# Mutations in a minibinder against a PA2817 family protein

The target was a PA2817 family protein from Teredinibacter.

Target sequence: MSDVLGAEYRDFHQQLVIELQAKIKTLPPFNSTETGIIDPDNALFVTRLNALASDLNAQEDGVPLGQWLVSNVIMRYPHITPEIPRDLFWFFGGDCMHFLGEEEIEKFQQLEEAFHDNTATSDNPHTYASLRTALFGVRKLFKAP

Starting binder sequence: SFFEEYSDEEIEELAEEFLEMMEEKGAEDNPVKRQFYFKKFIKERRIFSSEAFQRLYELVKSR

This is the structural model for those sequences.
């Protein structure tokens, strides 16, 4: 799945995972060395989170590991669920897709098709991040006041 | 549980349904559209199991 849109697309999501990793480490139980590290389930979660953050672009391992991590957040650490960028629900797919509404899914489709078309046809292609801002930035304006 | 278990026969049937949908949509040679429709297919069929997701993905990506 990640190979279809190329390295820039994968690197964008890699950066999101790195940022999520950093955020998770500021939240309970992962912000406490005494409680979080002793629990073997928490230790396994951190080990796998670190592995994903270092190697999201590994051939076939990143998507199953990402799906596992998201499922574990939902089941064991629901206070962390809001911190997961919606892009990662889309990127990993699977059962976490039920958190995305139809409007969000259509915007992710528009973004990916626009990025694919832009890199195929433009002399000065927009970055994935800039196209995302154009599509989802309009959404942020509708949230104001 | 949160996950359904799927037999090999059920996974094969789902893969054939997906590939038929790709032909109907005219998307069988468009990898971006295939990826989009695969994710939608998973969501619409409520295939919540990561194992089922991976088994199905492996079948359809080779076809």
């Amino acid at each position: 799945m990640s190979d279809v849109l190329g390295a820039e697309y994968r690197d964008f999501h890699q950066q999101l995972v790195i940022e999520l990793q950093a955020k998770i480490k500021t939240l309970p139980p992962f912000n406490s060395t005494e409680t979080g590290i002793i629990d073997p389930d928490n230790a396994l979660f951190v080990t796998r989170l670190n592995a994903l953050a270092s190697d999201l672009n590994a051939q076939e391992d990143g998507v199953p590991l990402g799906q596992w991590l998201v499922s574990n957040v939902i089941m064991r650490y629901p206070h962390i669920t809001p911190e997961i960028p919606r892009d990662l629900f889309w990127f990993f797919g699977g059962d976490c897709m039920h958190f995305l509404g139809e409007e969000e899914i259509e915007k992710f489709q528009q973004l990916e098709e626009a990025f694919h078309d832009n890199t195929a046809t433009s002399d000065n292609p927009h970055t994935y991040a800039s196209l995302r801002t154009a599509l989802f930035g309009v959404r942020k304006l509708f949230k104001a006041p | 549980s949160f996950f359904e278990e799927y037999s090999d026969e059920e996974i094969e049937e789902l893969a054939e349904e997906f590939l038929e949908m790709m032909e109907e949509k005219g998307a069988e040679d468009n990898p971006v559209k295939r990826q989009f429709y695969f994710k939608k297919f998973i969501k619409e069929r409520r295939i919540f199991s990561s194992e089922a997701f991976q088994r199905l993905y492996e079948l359809v990506k080779s076809r």

All structures and effects on binding described here were predicted computationally, and none was measured.

## F36I

F36I, in binder helix 2, was predicted to stabilize the complex relative to the starting design. Phenylalanine had rested against target W90, I105 and Q109, whereas isoleucine exchanged I105 for E113. Binder K40 also traded a salt bridge with target E102 for a hydrogen bond to Q109. The compact, branched side chain may have fitted the target helix better. This candidate became the reference, the design on which further mutations were built and judged.

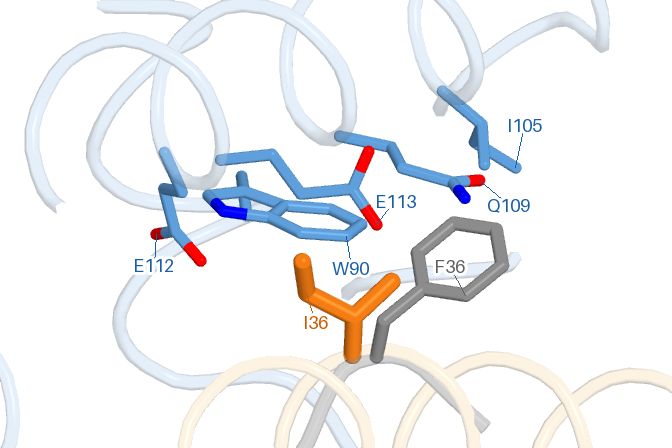
F36I beside target W90, I105, Q109 and E113, with the old side chain gray, the new one orange and target residues blue. In every panel, a dashed line is a polar contact in that particular model; the text counts only contacts that most of the models share.

## Y37W and K43E

Together, Y37W and K43E reduced predicted binding, and neither was kept. Either aromatic residue at binder position 37 only grazed target Q109. Farther along helix 2, glutamate retained lysine's contact with target M97 but lost I105. A shorter, negative side chain may have suited this hydrophobic patch poorly, although its effect was not isolated.

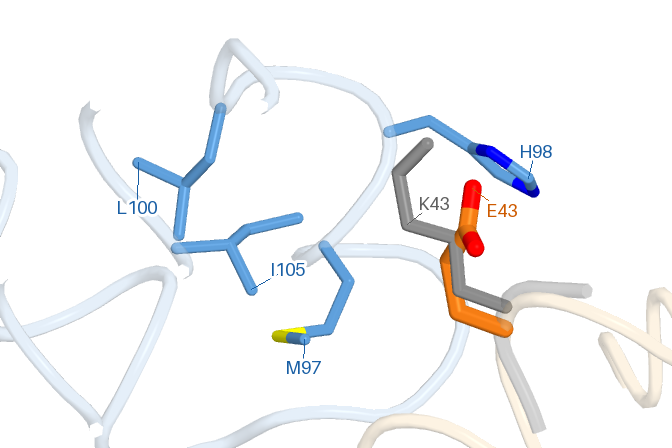
K43E near target M97, H98, L100 and I105.

## I36M and Q54E

The candidate carrying I36M and Q54E was a far poorer predicted binder and was discarded. In the reference, binder I36 lay against target W90, Q109 and E113, while binder Q54, in helix 3, touched target P64. The candidate could not be placed reliably on the target, leaving each mutation's contribution unknown.

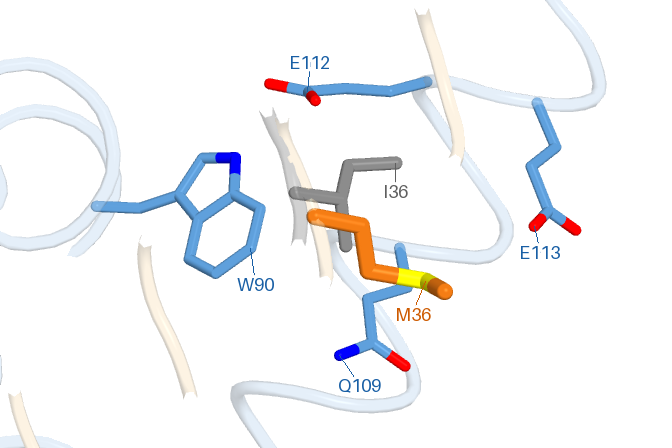
I36M with target W90, Q109, E112 and E113.

## I36L

I36L alone was predicted to destabilize the complex greatly, so isoleucine stayed. No dependable bound arrangement emerged. Leucine matches isoleucine in size but branches farther from the backbone, suggesting that shape mattered beside target W90, Q109 and E113, and that hydrophobicity was not enough.

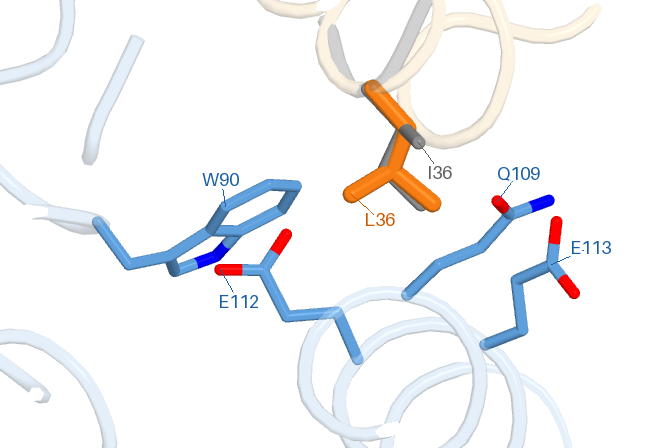
I36L laid onto the reference pose, near target W90, Q109, E112 and E113.

## K39E and K43M

Predicted binding fell sharply with K39E and K43M, and the pair was rejected. Binder K39 had hydrogen-bonded to the backbone of target W90 and contacted W90 and M97, while binder K43 lay against target M97 and I105. Glutamate cannot replace lysine as a hydrogen-bond donor, a plausible cost, but the paired change and an uncertain pose prevented a firm explanation.

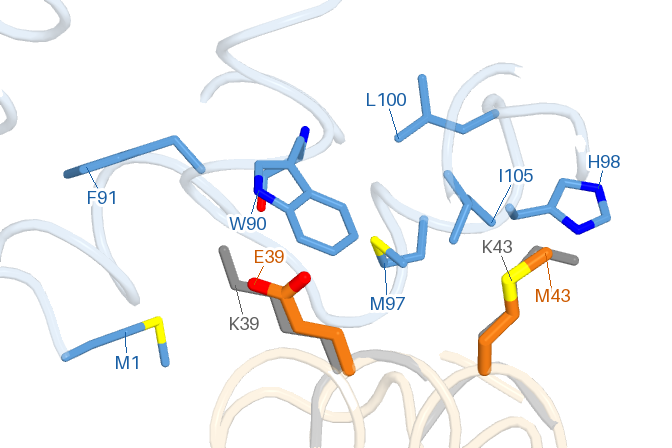
K39E and K43M superimposed on the reference pose, with target W90, M97 and I105.

## K33Y and F53R

K33Y with F53R was expected to hurt binding severely and was not retained. Binder Y33 replaced a salt bridge to target E113 with packing against E113 and H116 and a hydrogen bond to D117. In helix 3, binder R53 lost phenylalanine's contact with target M1 but paired with D95. Elsewhere, binder F48 lost target D95 and binder S50 lost its hydrogen bond to target Q67. The new interactions apparently failed to compensate for those displaced.

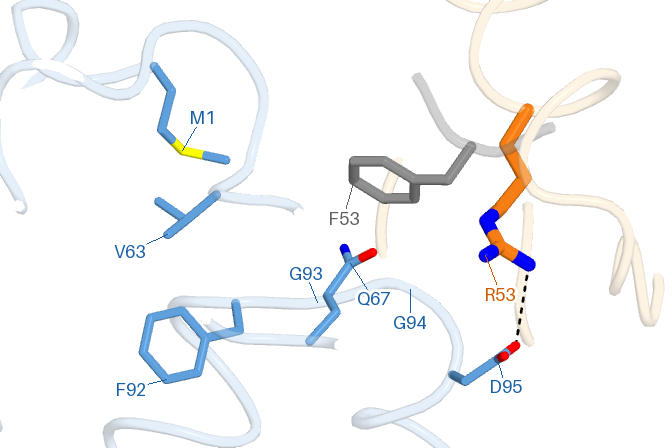
F53R among target M1, Q67, G94 and D95.

## I36F and F48K

Combining the reversion I36F with F48K greatly reduced predicted binding, leaving the reference in place. Binder F36 again touched target I105 instead of E113, and binder loop residue 48 still contacted target D95. Binder V32, Q35 and K40 lost contacts with target V4, M1 and I105, respectively. The earlier result for F36I suggested that the reversion contributed, but lysine's share remained unknown.

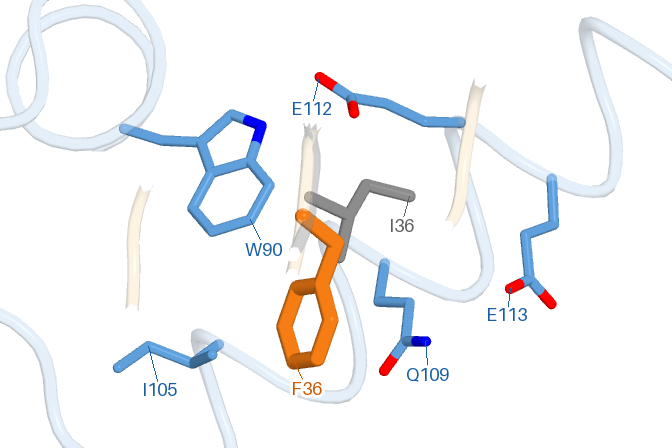
I36F beside target W90, I105, Q109 and E113.

## F48Y

F48Y left predicted binding essentially unchanged and was not adopted. Tyrosine preserved the binder loop's contact with target D95 and also reached H98. The site seemed to accommodate the added hydroxyl without benefiting from it.

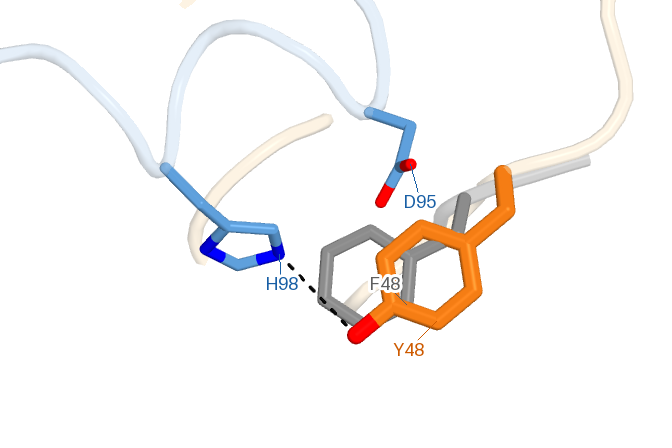
F48Y next to target D95 and H98.

## K40W

K40W, in helix 2, produced a much poorer predicted binder and was dropped. Lysine had lain against target I105 and hydrogen-bonded to Q109. A rigid, bulky indole may have been unable to fit where that flexible chain did, though there was no trustworthy pose in which to check this.

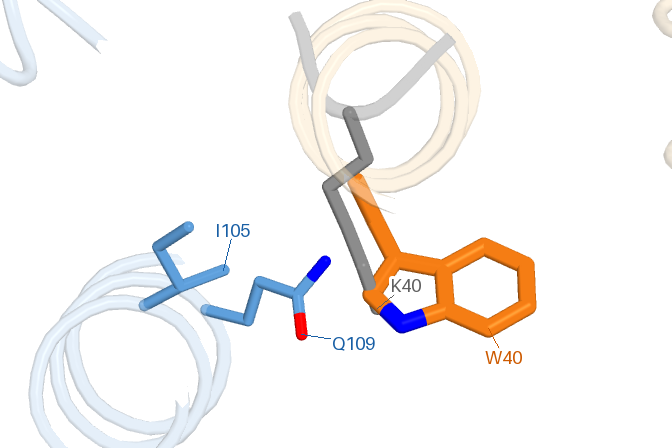
K40W with target I105 and Q109.

## V32E and F48H

V32E and F48H were together predicted to destabilize the complex strongly and were set aside. Binder V32, in helix 2, had nestled among target V4, L5, E113 and H116, while binder F48 met target D95. A carboxylate near hydrophobic residues and another glutamate could have been unfavorable, but the candidate's placement was uncertain and histidine might also have contributed.

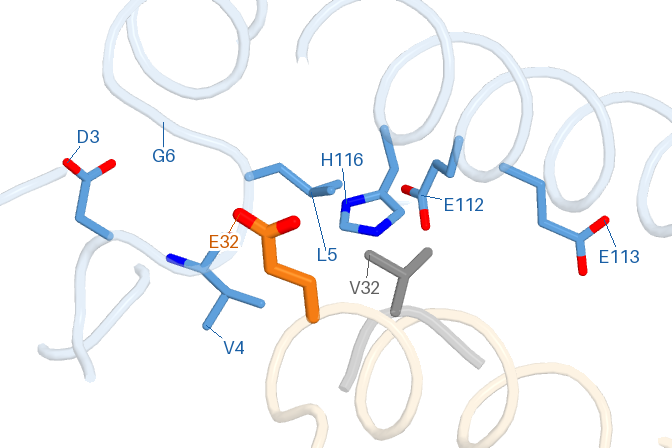
V32E among target V4, L5, E112, E113 and H116.

## Y57D

Predicted binding was about the same with Y57D, so the reference stood. This helix 3 mutation removed tyrosine's packing against target M1 and its hydrogen bond to that residue's backbone. Meanwhile, binder K43 gained hydrogen bonds to the target backbone at M97 and L100, and binder F48 shifted from target D95 to H98. Either the tyrosine contributed little or these adjustments offset its loss.

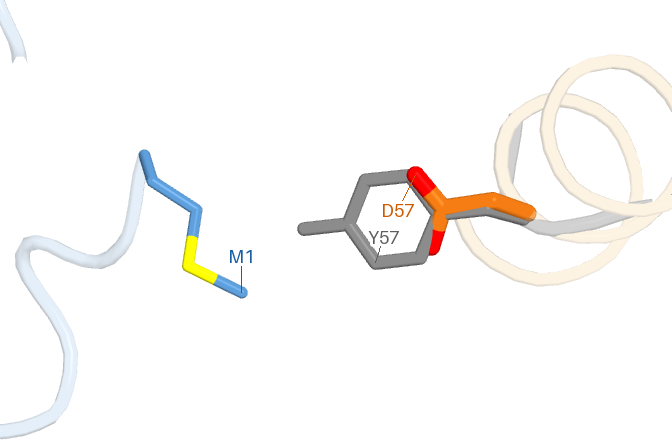
Y57D beside target M1.

## K40V

K40V was expected to hurt binding and was not carried forward. Valine only skimmed target M97, I105 and Q109, giving up lysine's packing and its hydrogen bond to Q109. Taken with K40W, this suggested that the position favored a long, flexible side chain with a polar tip.

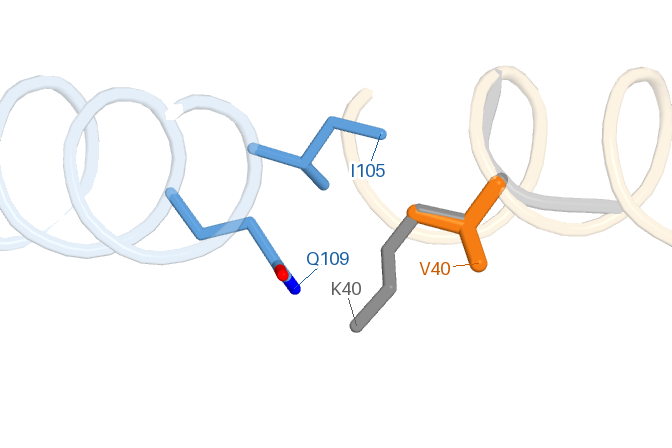
K40V near target I105 and Q109.

## K43Y

K43Y improved predicted binding, and this candidate became the reference. Lysine had contacted target M97 and I105. Tyrosine lay against target L100, E102 and I105 and hydrogen-bonded to the backbone of L100 and E102. Its ring probably supplied a broad packing surface while holding the hydroxyl near exposed backbone, where a target loop met a helix. Elsewhere, binder I36 exchanged target W90 for E112, and binder F2 reached target H98.

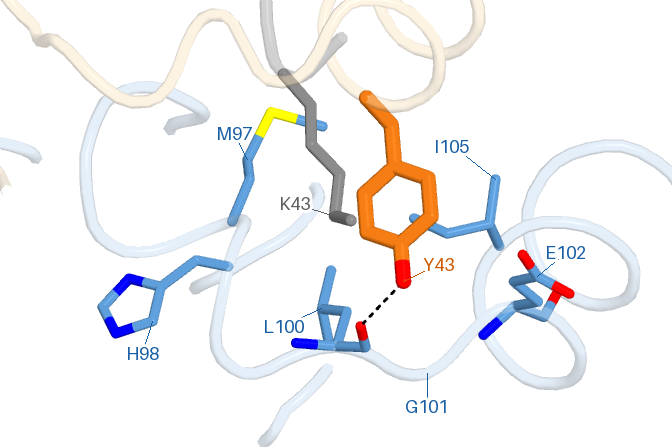
K43Y with target M97, L100, G101, E102 and I105.

## Q35A and Q54N

Q35A with Q54N gave a better predicted binder, and both entered the reference. In helix 2, alanine largely surrendered glutamine's contact with target V4. In helix 3, the shorter asparagine kept the hydrogen bond to target Q67 but no longer touched P64. Binder K33 gained a salt bridge to target D117 and binder Y37 settled against target E113, although binder F2 lost target H98 and binder K40 lost its hydrogen bond to target Q109. Smaller side chains may have let the helices seat differently, but neither mutation could be credited alone.

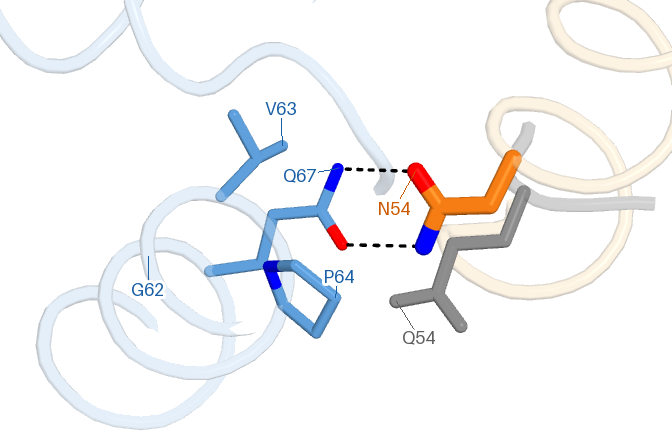
Q54N near target V63, P64 and Q67.

## F2I

F2I made no appreciable difference to predicted binding and was not kept. Neither phenylalanine nor isoleucine in the binder's N-terminal loop engaged the target consistently, in keeping with a peripheral position.

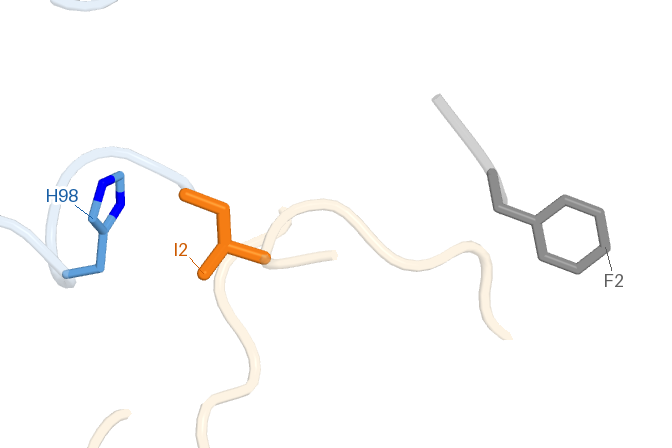
F2I and target H98, with the previous binder laid onto the new pose.

## F2I and Y37R

Pairing F2I with Y37R also left predicted binding about level, and the reference was retained. Binder residue 2 still made no lasting contact. Binder Y37 had packed against target Q109 and E113 and hydrogen-bonded to E113. Arginine instead formed a salt bridge with that glutamate, while binder K33 lost its own. The new ion pair thus appeared merely to replace existing interactions.

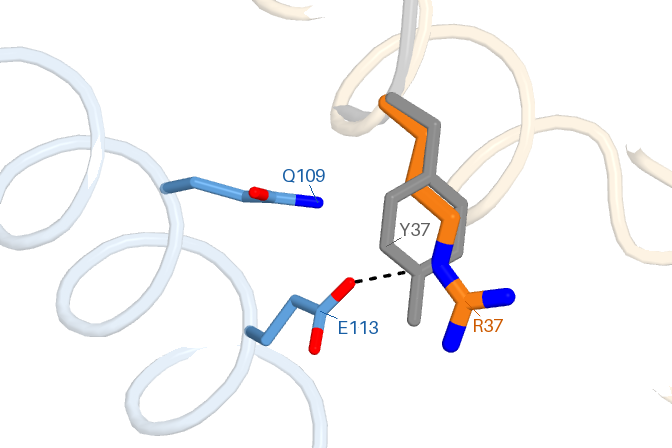
Y37R beside target Q109 and E113.

## K39R and Y57L

K39R with Y57L was expected neither to help nor to hurt, and was not adopted. Arginine, a donor like lysine, preserved the hydrogen bonds to the target backbone at W90 and F91 and added contact with M97. Leucine touched target M1, as tyrosine had. Retention of the main interactions probably explained the similar result.

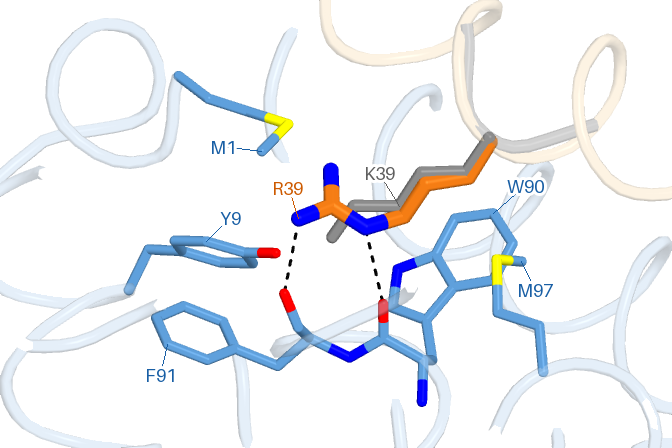
K39R with target W90, F91 and M97.

## S49K and F53S

S49K and F53S together reduced predicted binding and were rejected. Binder loop residue S49 had only brushed target G94 and D95, and lysine found no steady partner. Binder F53 had covered target G93, G94 and M97, whereas serine scarcely reached G94. Losing a ring that could lie flat on this glycine-rich loop seemed the likelier cause, although it was not isolated. A new backbone hydrogen bond between binder F48 and target D95 apparently did not compensate.

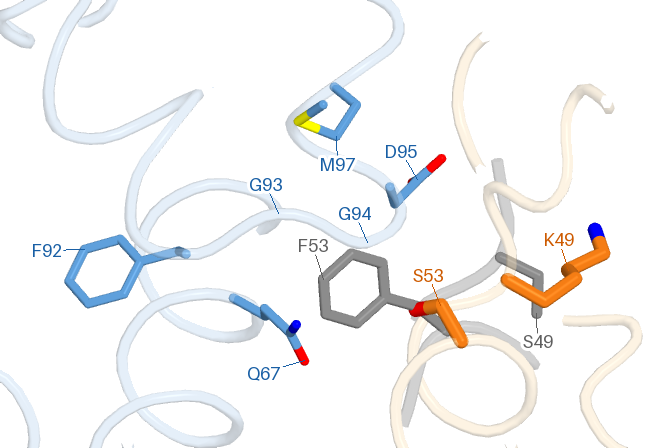
F53S and S49K near target G93, G94, D95 and M97.

## The design combining Q35A, F36I, K43Y and Q54N

The best design overall carried Q35A, F36I, K43Y and Q54N. It was a far better predicted binder than the starting design, and its interface was modelled with confidence.

Final binder sequence: SFFEEYSDEEIEELAEEFLEMMEEKGAEDNPVKRAIYFKKFIYERRIFSSEAFNRLYELVKSR

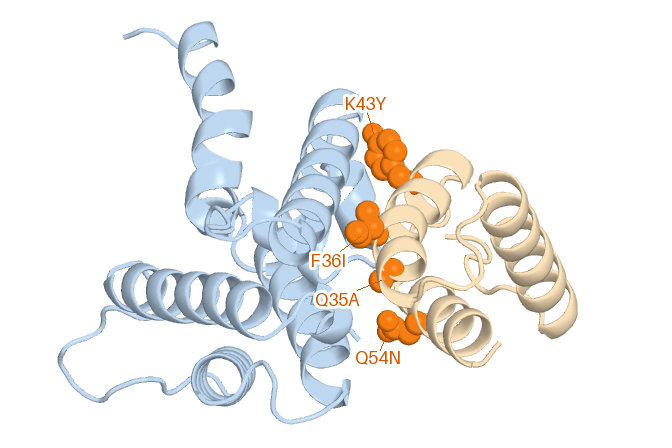
The whole final complex, with the target pale blue, the binder pale orange and the side chains of Q35A, F36I, K43Y and Q54N as orange spheres.

## What the target favored in a binder

Along binder helix 2, the predictions favored isoleucine at 36 against target Q109, E112 and E113, and tyrosine at 43, combining packing with hydrogen bonds to the target backbone at L100 and E102. Long, basic side chains suited binder position 39, facing the backbone of target W90 and F91, and position 40, which finally lay against target I105 and Q109 and paired with E106. Binder V32 supplied a small hydrophobic group beside target V4, L5 and H116, while binder K33 complemented target E113 and D117.

Beyond that helix, the favored design kept aromatic residues at 48 and 53 over the target's G93–H98 stretch, with the small polar binder residues S50 and N54 hydrogen-bonding to target D95 and Q67, respectively. Binder positions 2 and 57 tolerated the changes tried, and position 37 accepted arginine.

The predictions argued against leucine or phenylalanine at binder position 36 and tryptophan or valine at 40. Less certainly, because these changes came in pairs, they disfavored acidic residues at 32, 39 and 43 and removal of the ring at 53. Added contacts did not reliably improve predicted binding, and each had to be weighed against the interactions it displaced.